A binder for this site on a DUF3800 domain-containing protein from a Candidatus Saccharibacteria bacterium faces a mixed surface. Strands present aromatic and aliphatic side chains, while arginines and histidines lie among and beside them. The chemical problem is to cover the nonpolar groups without leaving their polar neighbours short of partners. The starting design is a 94-residue minibinder.

Target sequence: MNKDEGSGPKPRLHLFGYLDETGLLHTPETDRFFGIGLVAVPNPRHLHRAIIRLKNKHKFHEEFHFNSIKYSSLPIYKSLIDITFAEPNLRFSIQIIDKKGKNHANKYKSYNKYAGQVISSILDVTNVKRSEYITILADDVSTSDKEDKFEHDVRETIKRIHRRNALFGIARLESHAVSEIQLADILVSSVAYAFKMKNSLVSKSSTKAKLVRYIQNKINTYELATNMELRLKNGVYFAIKTK

Starting binder sequence: MSKEKKILAKYVKELNKALDKYEKKRKKKDTKEIKEEFNDDVDDVAERFDKDVEKGKLDVDQFAALKPFFDFAFYLAEDNDNPQVVRAFLKILE

Modelled complex:
């Protein structure tokens, strides 16, 4: 009886997503891989606290930036990866675009499409039937079309794929105020770096390469530079899609 | 504009007003009493919002989506000691 009557309105799940990109769509000769990815969590307060505690423990007063990784700071970045894969029900998805031989005449149109696709890819990835909503927290300085056009295009892409208005909205914040945007930078950049490593475009012995291998060990793979869709411990979802 | 959107827009406007008042007073006096007054202003808005939900003026599904949204917005603003963080979230509702 209670089970049958419990089939009424299902609990809503409100995800908080942190969108970031690496590379440029319009410069194929100097930047072969473009990546756009999303970290999404149902418990953003718990993730935020874990990152702040890590920064305080190490007296790390800088922002996390993939291009700033040094030998001395590598252990802190490894700990950030540990926090990521320990976060219950965290979802990560990235689209990697290999620009070799491709035309990107209208980068903003392609960008908005890819953003909508990556956001859509982390919705409804569990077997539990419930309405999922997502709020996107994005860096205030991100380059894009006019704000109304970007959100409109993303919302329409999500509506087309999921047949409902799952995008709650996009909040623009400075990255220092939301350390989770910095986490998204690290994951997106690490995956893109792995594709560069596989194609002999970057060093395989750098501190960045060591972080890539650390991520590979965490997800039990020997190749991060490939299509994958993984369901890991703690309900973590991890997906890489190449185009 | 739907009835529910008009009600929400009213509360967003009231929250922005409370934020404006707090920022003005904080610049003159940075005291705990001023922060406490801001918290009281926010609690007053939240109480009226809860009553409208109880009276069925807002959809239960809308309330379920809004609670975690506001909870995180205010948490993040407190953590950063920066009420302007809340304004970024409120723009979504405008």
């Amino acid at each position: 009886m209670n089970k049958d009557e419990g089939s009424g309105p299902k609990p809503r799940l409100h995800l908080f997503g942190y969108l970031d990109e690496t590379g440029l769509l319009h410069t194929p000769e100097t930047d072969r891989f473009f990546g756009i990815g999303l970290v999404a969590v149902p418990n953003p307060r718990h993730l935020h606290r874990a990152i702040i505690r890590l920064k305080n423990k190490h007296k790390f007063h800088e922002e996390f930036h993939f291009n700033s990784i040094k030998y001395s700071s590598l252990p802190i970045y490894k700990s950030l990866i540990d926090i990521t894969f320990a976060e219950p029900n965290l979802r990560f998805s990235i689209q990697i675009i290999d620009k070799k031989g491709k035309n990107h005449a209208n980068k903003y149109k392609s960008y908005n499409k890819y953003a909508g696709q990556v956001i859509s890819s982390i919705l409804d990835v569990t077997n539990v039937k419930r309405s999922e909503y997502i709020t996107i927290l994005a860096d205030d300085v991100s380059t894009s079309d006019k704000e109304d056009k970007f959100e409109h295009d993303v919302r329409e892409t999500i509506k087309r794929i999921h047949r409902r208005n799952a995008l709650f909205g996009i909040a623009r914040l400075e990255s220092h105020a939301v350390s989770e945007i910095q986490l998204a930078d690290i994951l997106v950049s690490s995956v893109a770096y792995a594709f560069k490593m596989k194609n002999s475009l970057v060093s395989k012995s750098s501190t960045k390469a060591k972080l890539v291998r650390y991520i590979q060990n965490k997800i039990n793979t020997y190749e991060l530079a490939t299509n994958m869709e993984l369901r890991l411990k703690n309900g973590v979802y991890f997906a890489i899609k190449t185009k | 504009m739907s009835k529910e959107k008009k009600i929400l827009a009213k509360y967003v406007k009231e929250l922005n007003k409370a934020l404006d008042k707090y920022e003005k007073k904080r610049k003159k006096k940075d005291t705990k009493e001023i922060k406490e007054e801001f918290n009281d202003d926010v609690d007053d808005v939240a109480e009226r919002f809860d009553k409208d939900v109880e009276k069925g003026k807002l959809d239960v599904d809308q309330f379920a989506a809004l609670k975690p949204f506001f909870d995180f917005a205010f948490y993040l603003a407190e953590d950063n000691d920066n009420p302007q963080v809340v304004r970024a979230f409120l723009k979504i509702l405008e």

All structures and binding changes here are computed predictions, not measurements. Each trial modifies the parent, the best design up to that point, and is judged against it.

## Trial 1: Position 93

L93->F gives a large predicted loss. In the parent, this leucine in the binder's helix 4 rests against target F168. The variant cannot be placed reliably on the target, so there are no new contacts to interpret. The broader, rigid ring may not fit where leucine does.

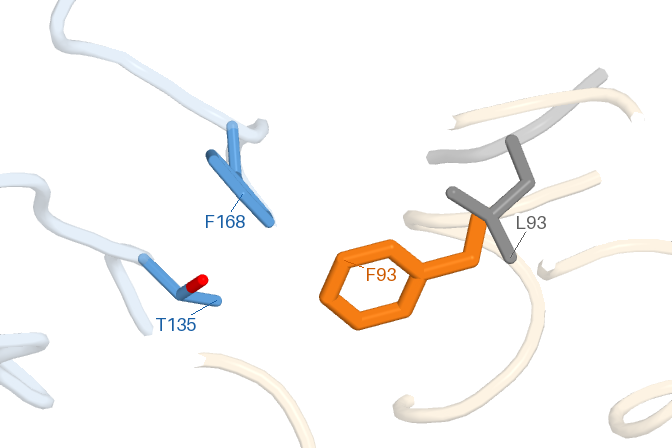
L93->F near target T135 and F168, with the old side chain gray, the new one orange and target residues blue. These views use one predicted model apiece and draw its polar contacts as dashes; the text goes by what most predictions agree on, which may be fewer bonds.

## Trial 2: Positions 75 and 76

Y75->R + L76->M, both in helix 3, is predicted to weaken binding. Binder Y75 lies against target R45, H48 and R49, whereas arginine keeps only R45 and brings like charges together. Methionine gives up leucine's contact with target H48 and merely grazes L137 and V178. Binder F72 also loses target R45. Repulsion is a plausible cause, though the substitutions are not separated.

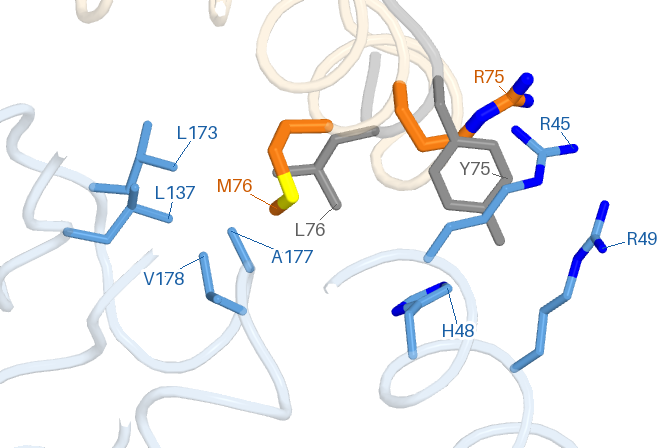
Y75->R + L76->M with target R45, H48, R49, L137 and V178.

## Trial 3: Position 79

D79->E is predicted to be neutral. The aspartate in helix 3 hydrogen bonds to target H48, while the longer glutamate only brushes it. That bond apparently contributes little, perhaps because water can take its place. The parent keeps D79.

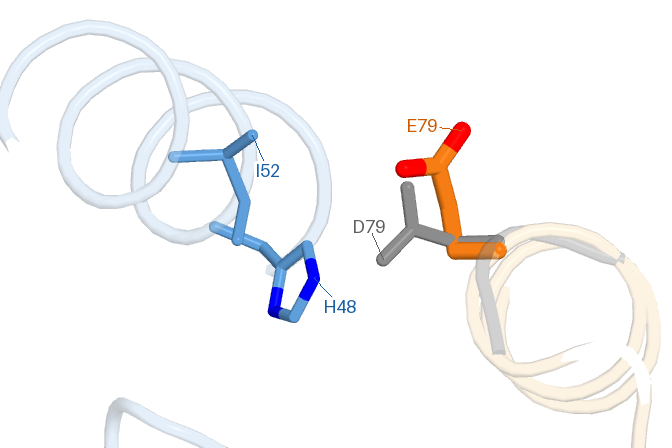
D79->E with target H48 and I52.

## Trial 4: Position 88

A88->F is predicted to be strongly deleterious. The alanine in helix 4 sits against target L173, and with phenylalanine no dependable arrangement of the complex emerges. A methyl group already in contact may mark a close approach between the proteins, with no room for a ring.

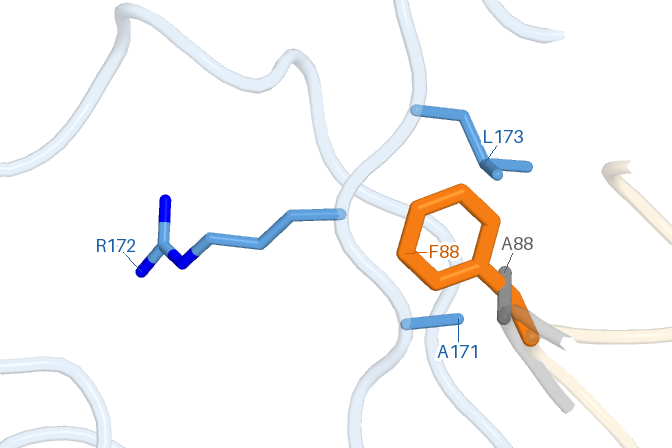
A88->F with target A171, R172 and L173.

## Trial 5: Position 72

F72->Y is predicted to strengthen binding. The parent's ring in helix 3 touches target F16, P44 and R45. Tyrosine keeps F16 and P44, trades R45 for Y18 and L137, and hydrogen bonds to Y18 and E180. Binder P68 also reaches target F16.

The only chemical addition is a hydroxyl, which suggests that this largely nonpolar pocket rewards a polar tip able to find a partner. The variant becomes the parent.

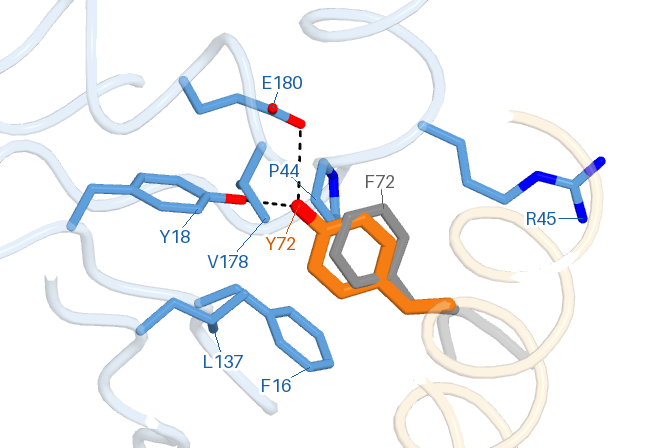
F72->Y with target F16, Y18, P44, L137 and E180.

## Trial 6: Position 61

D61->E leaves predicted binding essentially unchanged. Either acid in this binder loop lies against target R12 and forms a salt bridge with it. Flexible side chains can presumably absorb the extra methylene. D61 stays.

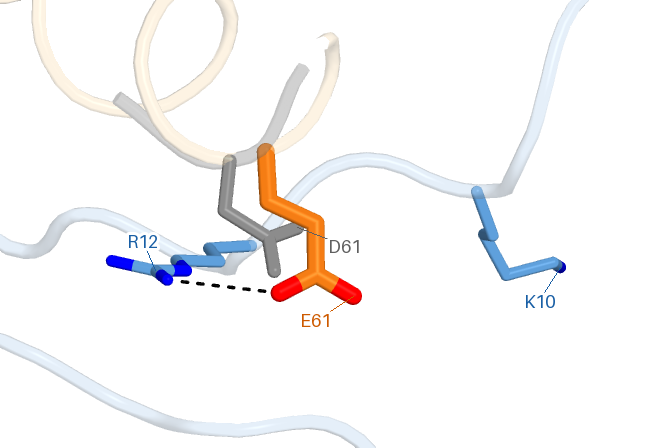
D61->E with target K10 and R12.

## Trial 7: Positions 66 and 76

A large predicted loss follows L66->A + L76->G. These helix 3 leucines contact target F168 and H48, respectively, and neither replacement holds a lasting contact. Hydrogen bonds from binder Y72, D79 and N80 to target E180, H48 and the A177 backbone also vanish.

Binder D79 gains a salt bridge to target R49, and binder F69 reaches target T135, without making up the difference. Lost nonpolar surface and glycine's tendency to loosen a helix could both contribute.

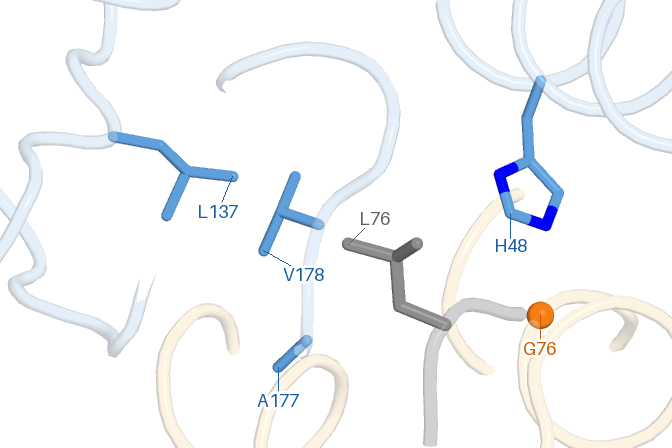
L76->G with target H48, L137, A177 and V178.

## Trial 8: Positions 76 and 88

L76->S + A88->S is predicted to be deleterious. Binder S76 falls out of contact with target H48, and S88 exchanges alanine's contact with target L173 for a hydrogen bond to the R172 backbone. Binder D79 forms salt bridges to target R45 and R49 but releases H48, while binder F69 loses target H14 and binder Y72 loses target E180.

As in trial 7, new polar interactions seem a poor exchange for nonpolar contact, although neither serine can be blamed alone.

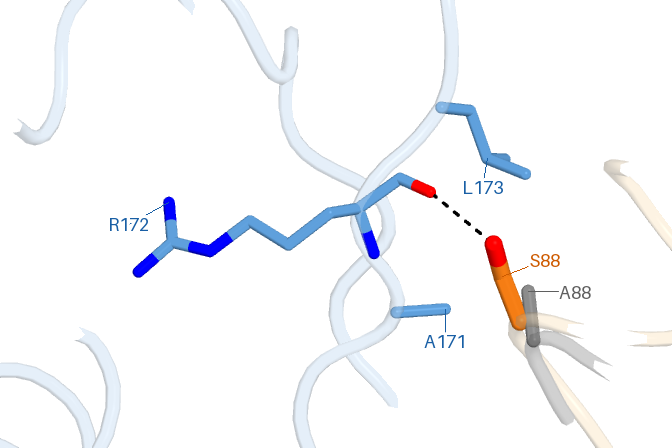
A88->S with target A171, R172 and L173.

## Trial 9: Positions 62, 65, 79 and 82

The combination Q62->E + A65->P + D79->E + N82->D is neutral in the prediction. Proline in helix 3 preserves alanine's backbone hydrogen bond to target H14 and its contact with Y133, and adds packing against R12 and H14. Binder E62, in a loop, gains a backbone hydrogen bond to target R12.

Binder E79 again gives up the bond to target H48, and loop position 82 stays clear of the target. The added contacts bring no evident net benefit, and the parent is retained.

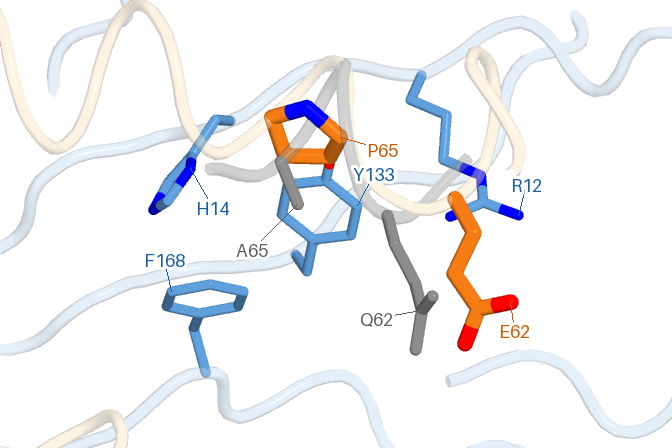
A65->P + Q62->E with target R12, H14, Y133 and F168.

## Trial 10: Position 92

I92->L produces a predicted loss. Isoleucine in helix 4 lies along target F168, G169, I170 and A171, but leucine reaches only G169. Since the two are isomers, shape is the likely explanation: isoleucine branches next to the backbone and seems to fit this stretch of the target more closely.

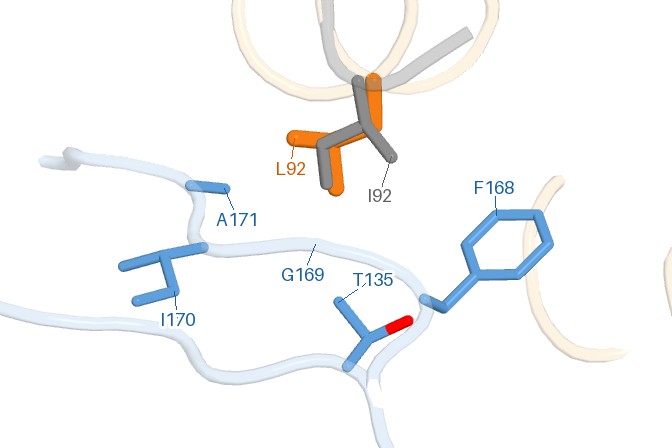
I92->L with target F168, G169, I170 and A171.

## Trial 11: Positions 65 and 76

A65->N + L76->M brings a predicted gain. Like alanine, binder N65 hydrogen bonds to target H14 and touches Y133, but it also fits against H14 and F168. Binder V60 and A64 settle against target R12. Methionine leaves target H48 and makes only glancing contact with L137, and the bond from binder Y72 to target E180 disappears.

The contacts point toward asparagine, whose small amide can lie against aromatic rings, but neither substitution is tested alone. Both pass into the new parent.

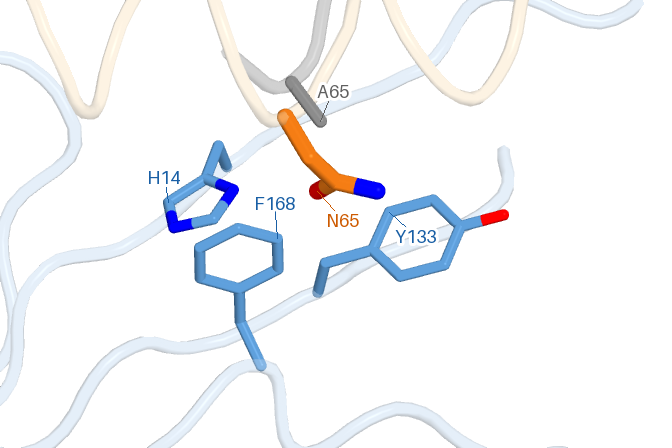
A65->N with target H14, Y133 and F168.

## Trial 12: Positions 61, 65, 69 and 72

D61->I + N65->D + F69->I + Y72->F is predicted to weaken binding greatly. Binder I61 forfeits the salt bridge to target R12 and a hydrogen bond to Y133. Binder D65 takes over the pairing with R12 but abandons target H14, Y133 and F168.

In helix 3, I69 adds target H14 and F16 to its F168 contact, while F72 keeps its packing but cannot hydrogen bond to target Y18. Removing that hydroxyl probably contributes, given trial 5, though its share is unknown.

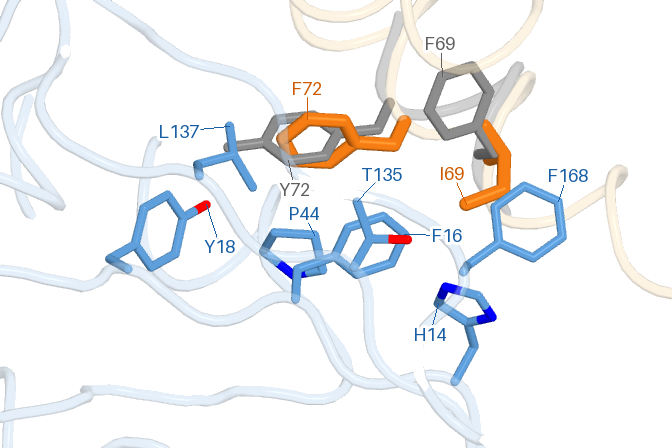
Y72->F + F69->I with target H14, F16, Y18, P44, L137 and F168.

## Trial 13: Positions 60, 65, 80 and 89

For V60->D + N65->A + N80->R + F89->S, the predicted loss is large. In the parent, loop residue V60 touches target R12, N65 meets target H14, Y133 and F168, loop residue N80 bonds to the target A177 backbone, and F89 in helix 4 covers target L137.

The variant's placement is too uncertain to say which interactions survive. Stripping the ring from position 89 is one plausible cause, while alanine at 65 was tolerated in earlier parents.

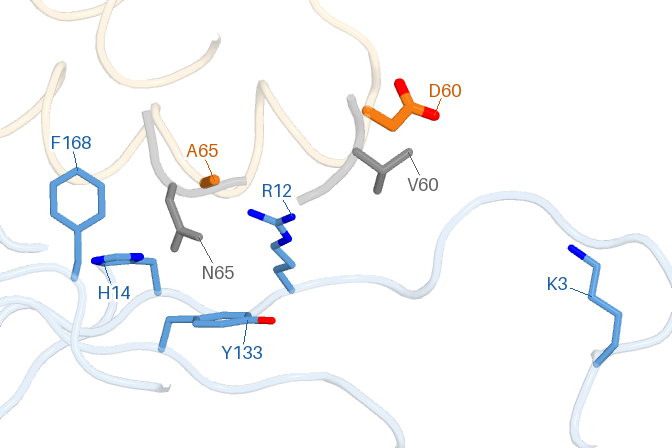
N65->A + V60->D with target R12, H14, Y133 and F168.

## Trial 14: Positions 64, 65, 92 and 93

A64->E + N65->Y + I92->T + L93->M is predicted to be highly deleterious. Binder E64 leaves target R12 for a salt bridge with R130. Binder Y65 keeps target Y133 and F168 and gains R12, but holds H14 only by a backbone hydrogen bond.

Binder T92, branched like isoleucine but smaller and polar, retains target G169, I170 and A171 while losing F168, which binder M93 still touches. Binder N80 loses its bond to target A177. With so much contact preserved, these changes do not clearly explain the size of the loss.

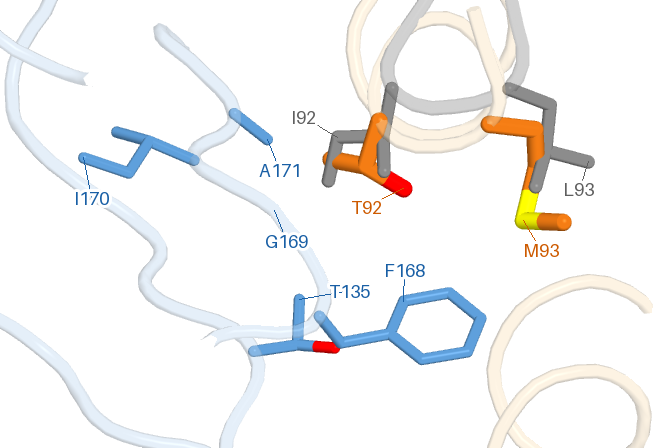
I92->T + L93->M with target F168, G169, I170 and A171.

## Trial 15: Positions 62, 66, 69 and 75

Q62->E + L66->Y + F69->V + Y75->F is predicted to be beneficial. Binder Y66 maintains the contact with target F168, and the smaller V69 touches both F168 and H14. Binder F75 stays against target R45 and H48, although it loses tyrosine's contact and backbone hydrogen bond with P44. Position 62 makes no persistent contact before or after.

In helix 4, V85 gains target A177 and F89 gains target A171, while a few contacts elsewhere lapse. A larger residue at 66 and a smaller one at 69 may let the helices seat better, but no substitution can be credited alone. All four are carried forward.

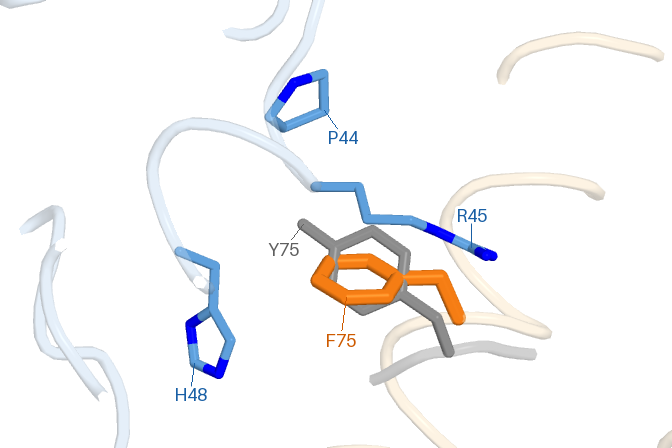
Y75->F with target P44, R45 and H48.

## What the target asks of a binder

The best design comes from trial 15 and shows a large predicted gain over the start. It carries Q62->E + A65->N + L66->Y + F69->V + F72->Y + Y75->F + L76->M, and its interface is modelled with confidence.

Final binder sequence: MSKEKKILAKYVKELNKALDKYEKKRKKKDTKEIKEEFNDDVDDVAERFDKDVEKGKLDVDEFANYKPVFDYAFFMAEDNDNPQVVRAFLKILE

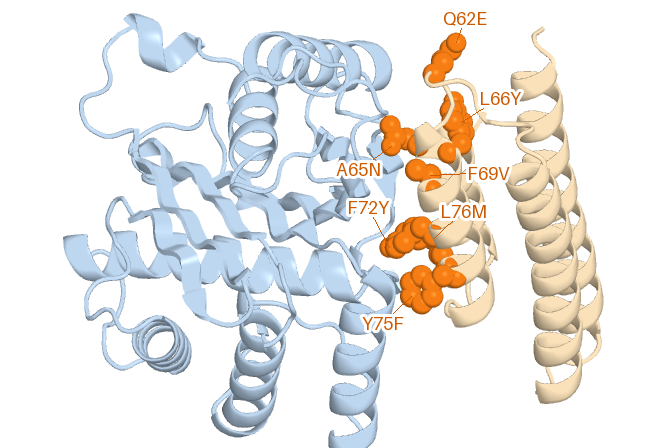
The final complex, with the target pale blue, the binder pale orange and side chains that differ from the start as orange spheres.

The predictions favor a mostly nonpolar face on helices 3 and 4 with a few well-placed polar groups. The clearest preferences are tyrosine at binder position 72, packing against target F16, P44 and L137 while bonding to Y18, and isoleucine at 92, against target F168 and A171. Binder Y66, V69 and L93 also gather around target F168, and F89 covers target T135, L137 and A171.

With less direct support, they favor asparagine at binder position 65 beside target H14 and Y133, an uncharged aromatic ring at 75 against target R45 and H48, and leucine or methionine at 76. Either acid serves at 61, opposite target R12, and at 79. Binder N80 supplies a hydrogen bond to the target A177 backbone.

The predictions disfavor phenylalanine at binder position 88 or 93 and leucine at 92. Judging from combined substitutions, they also argue against positive charge at 75, very small residues at 66, 76 or 89, and giving up close nonpolar contact for extra salt bridges.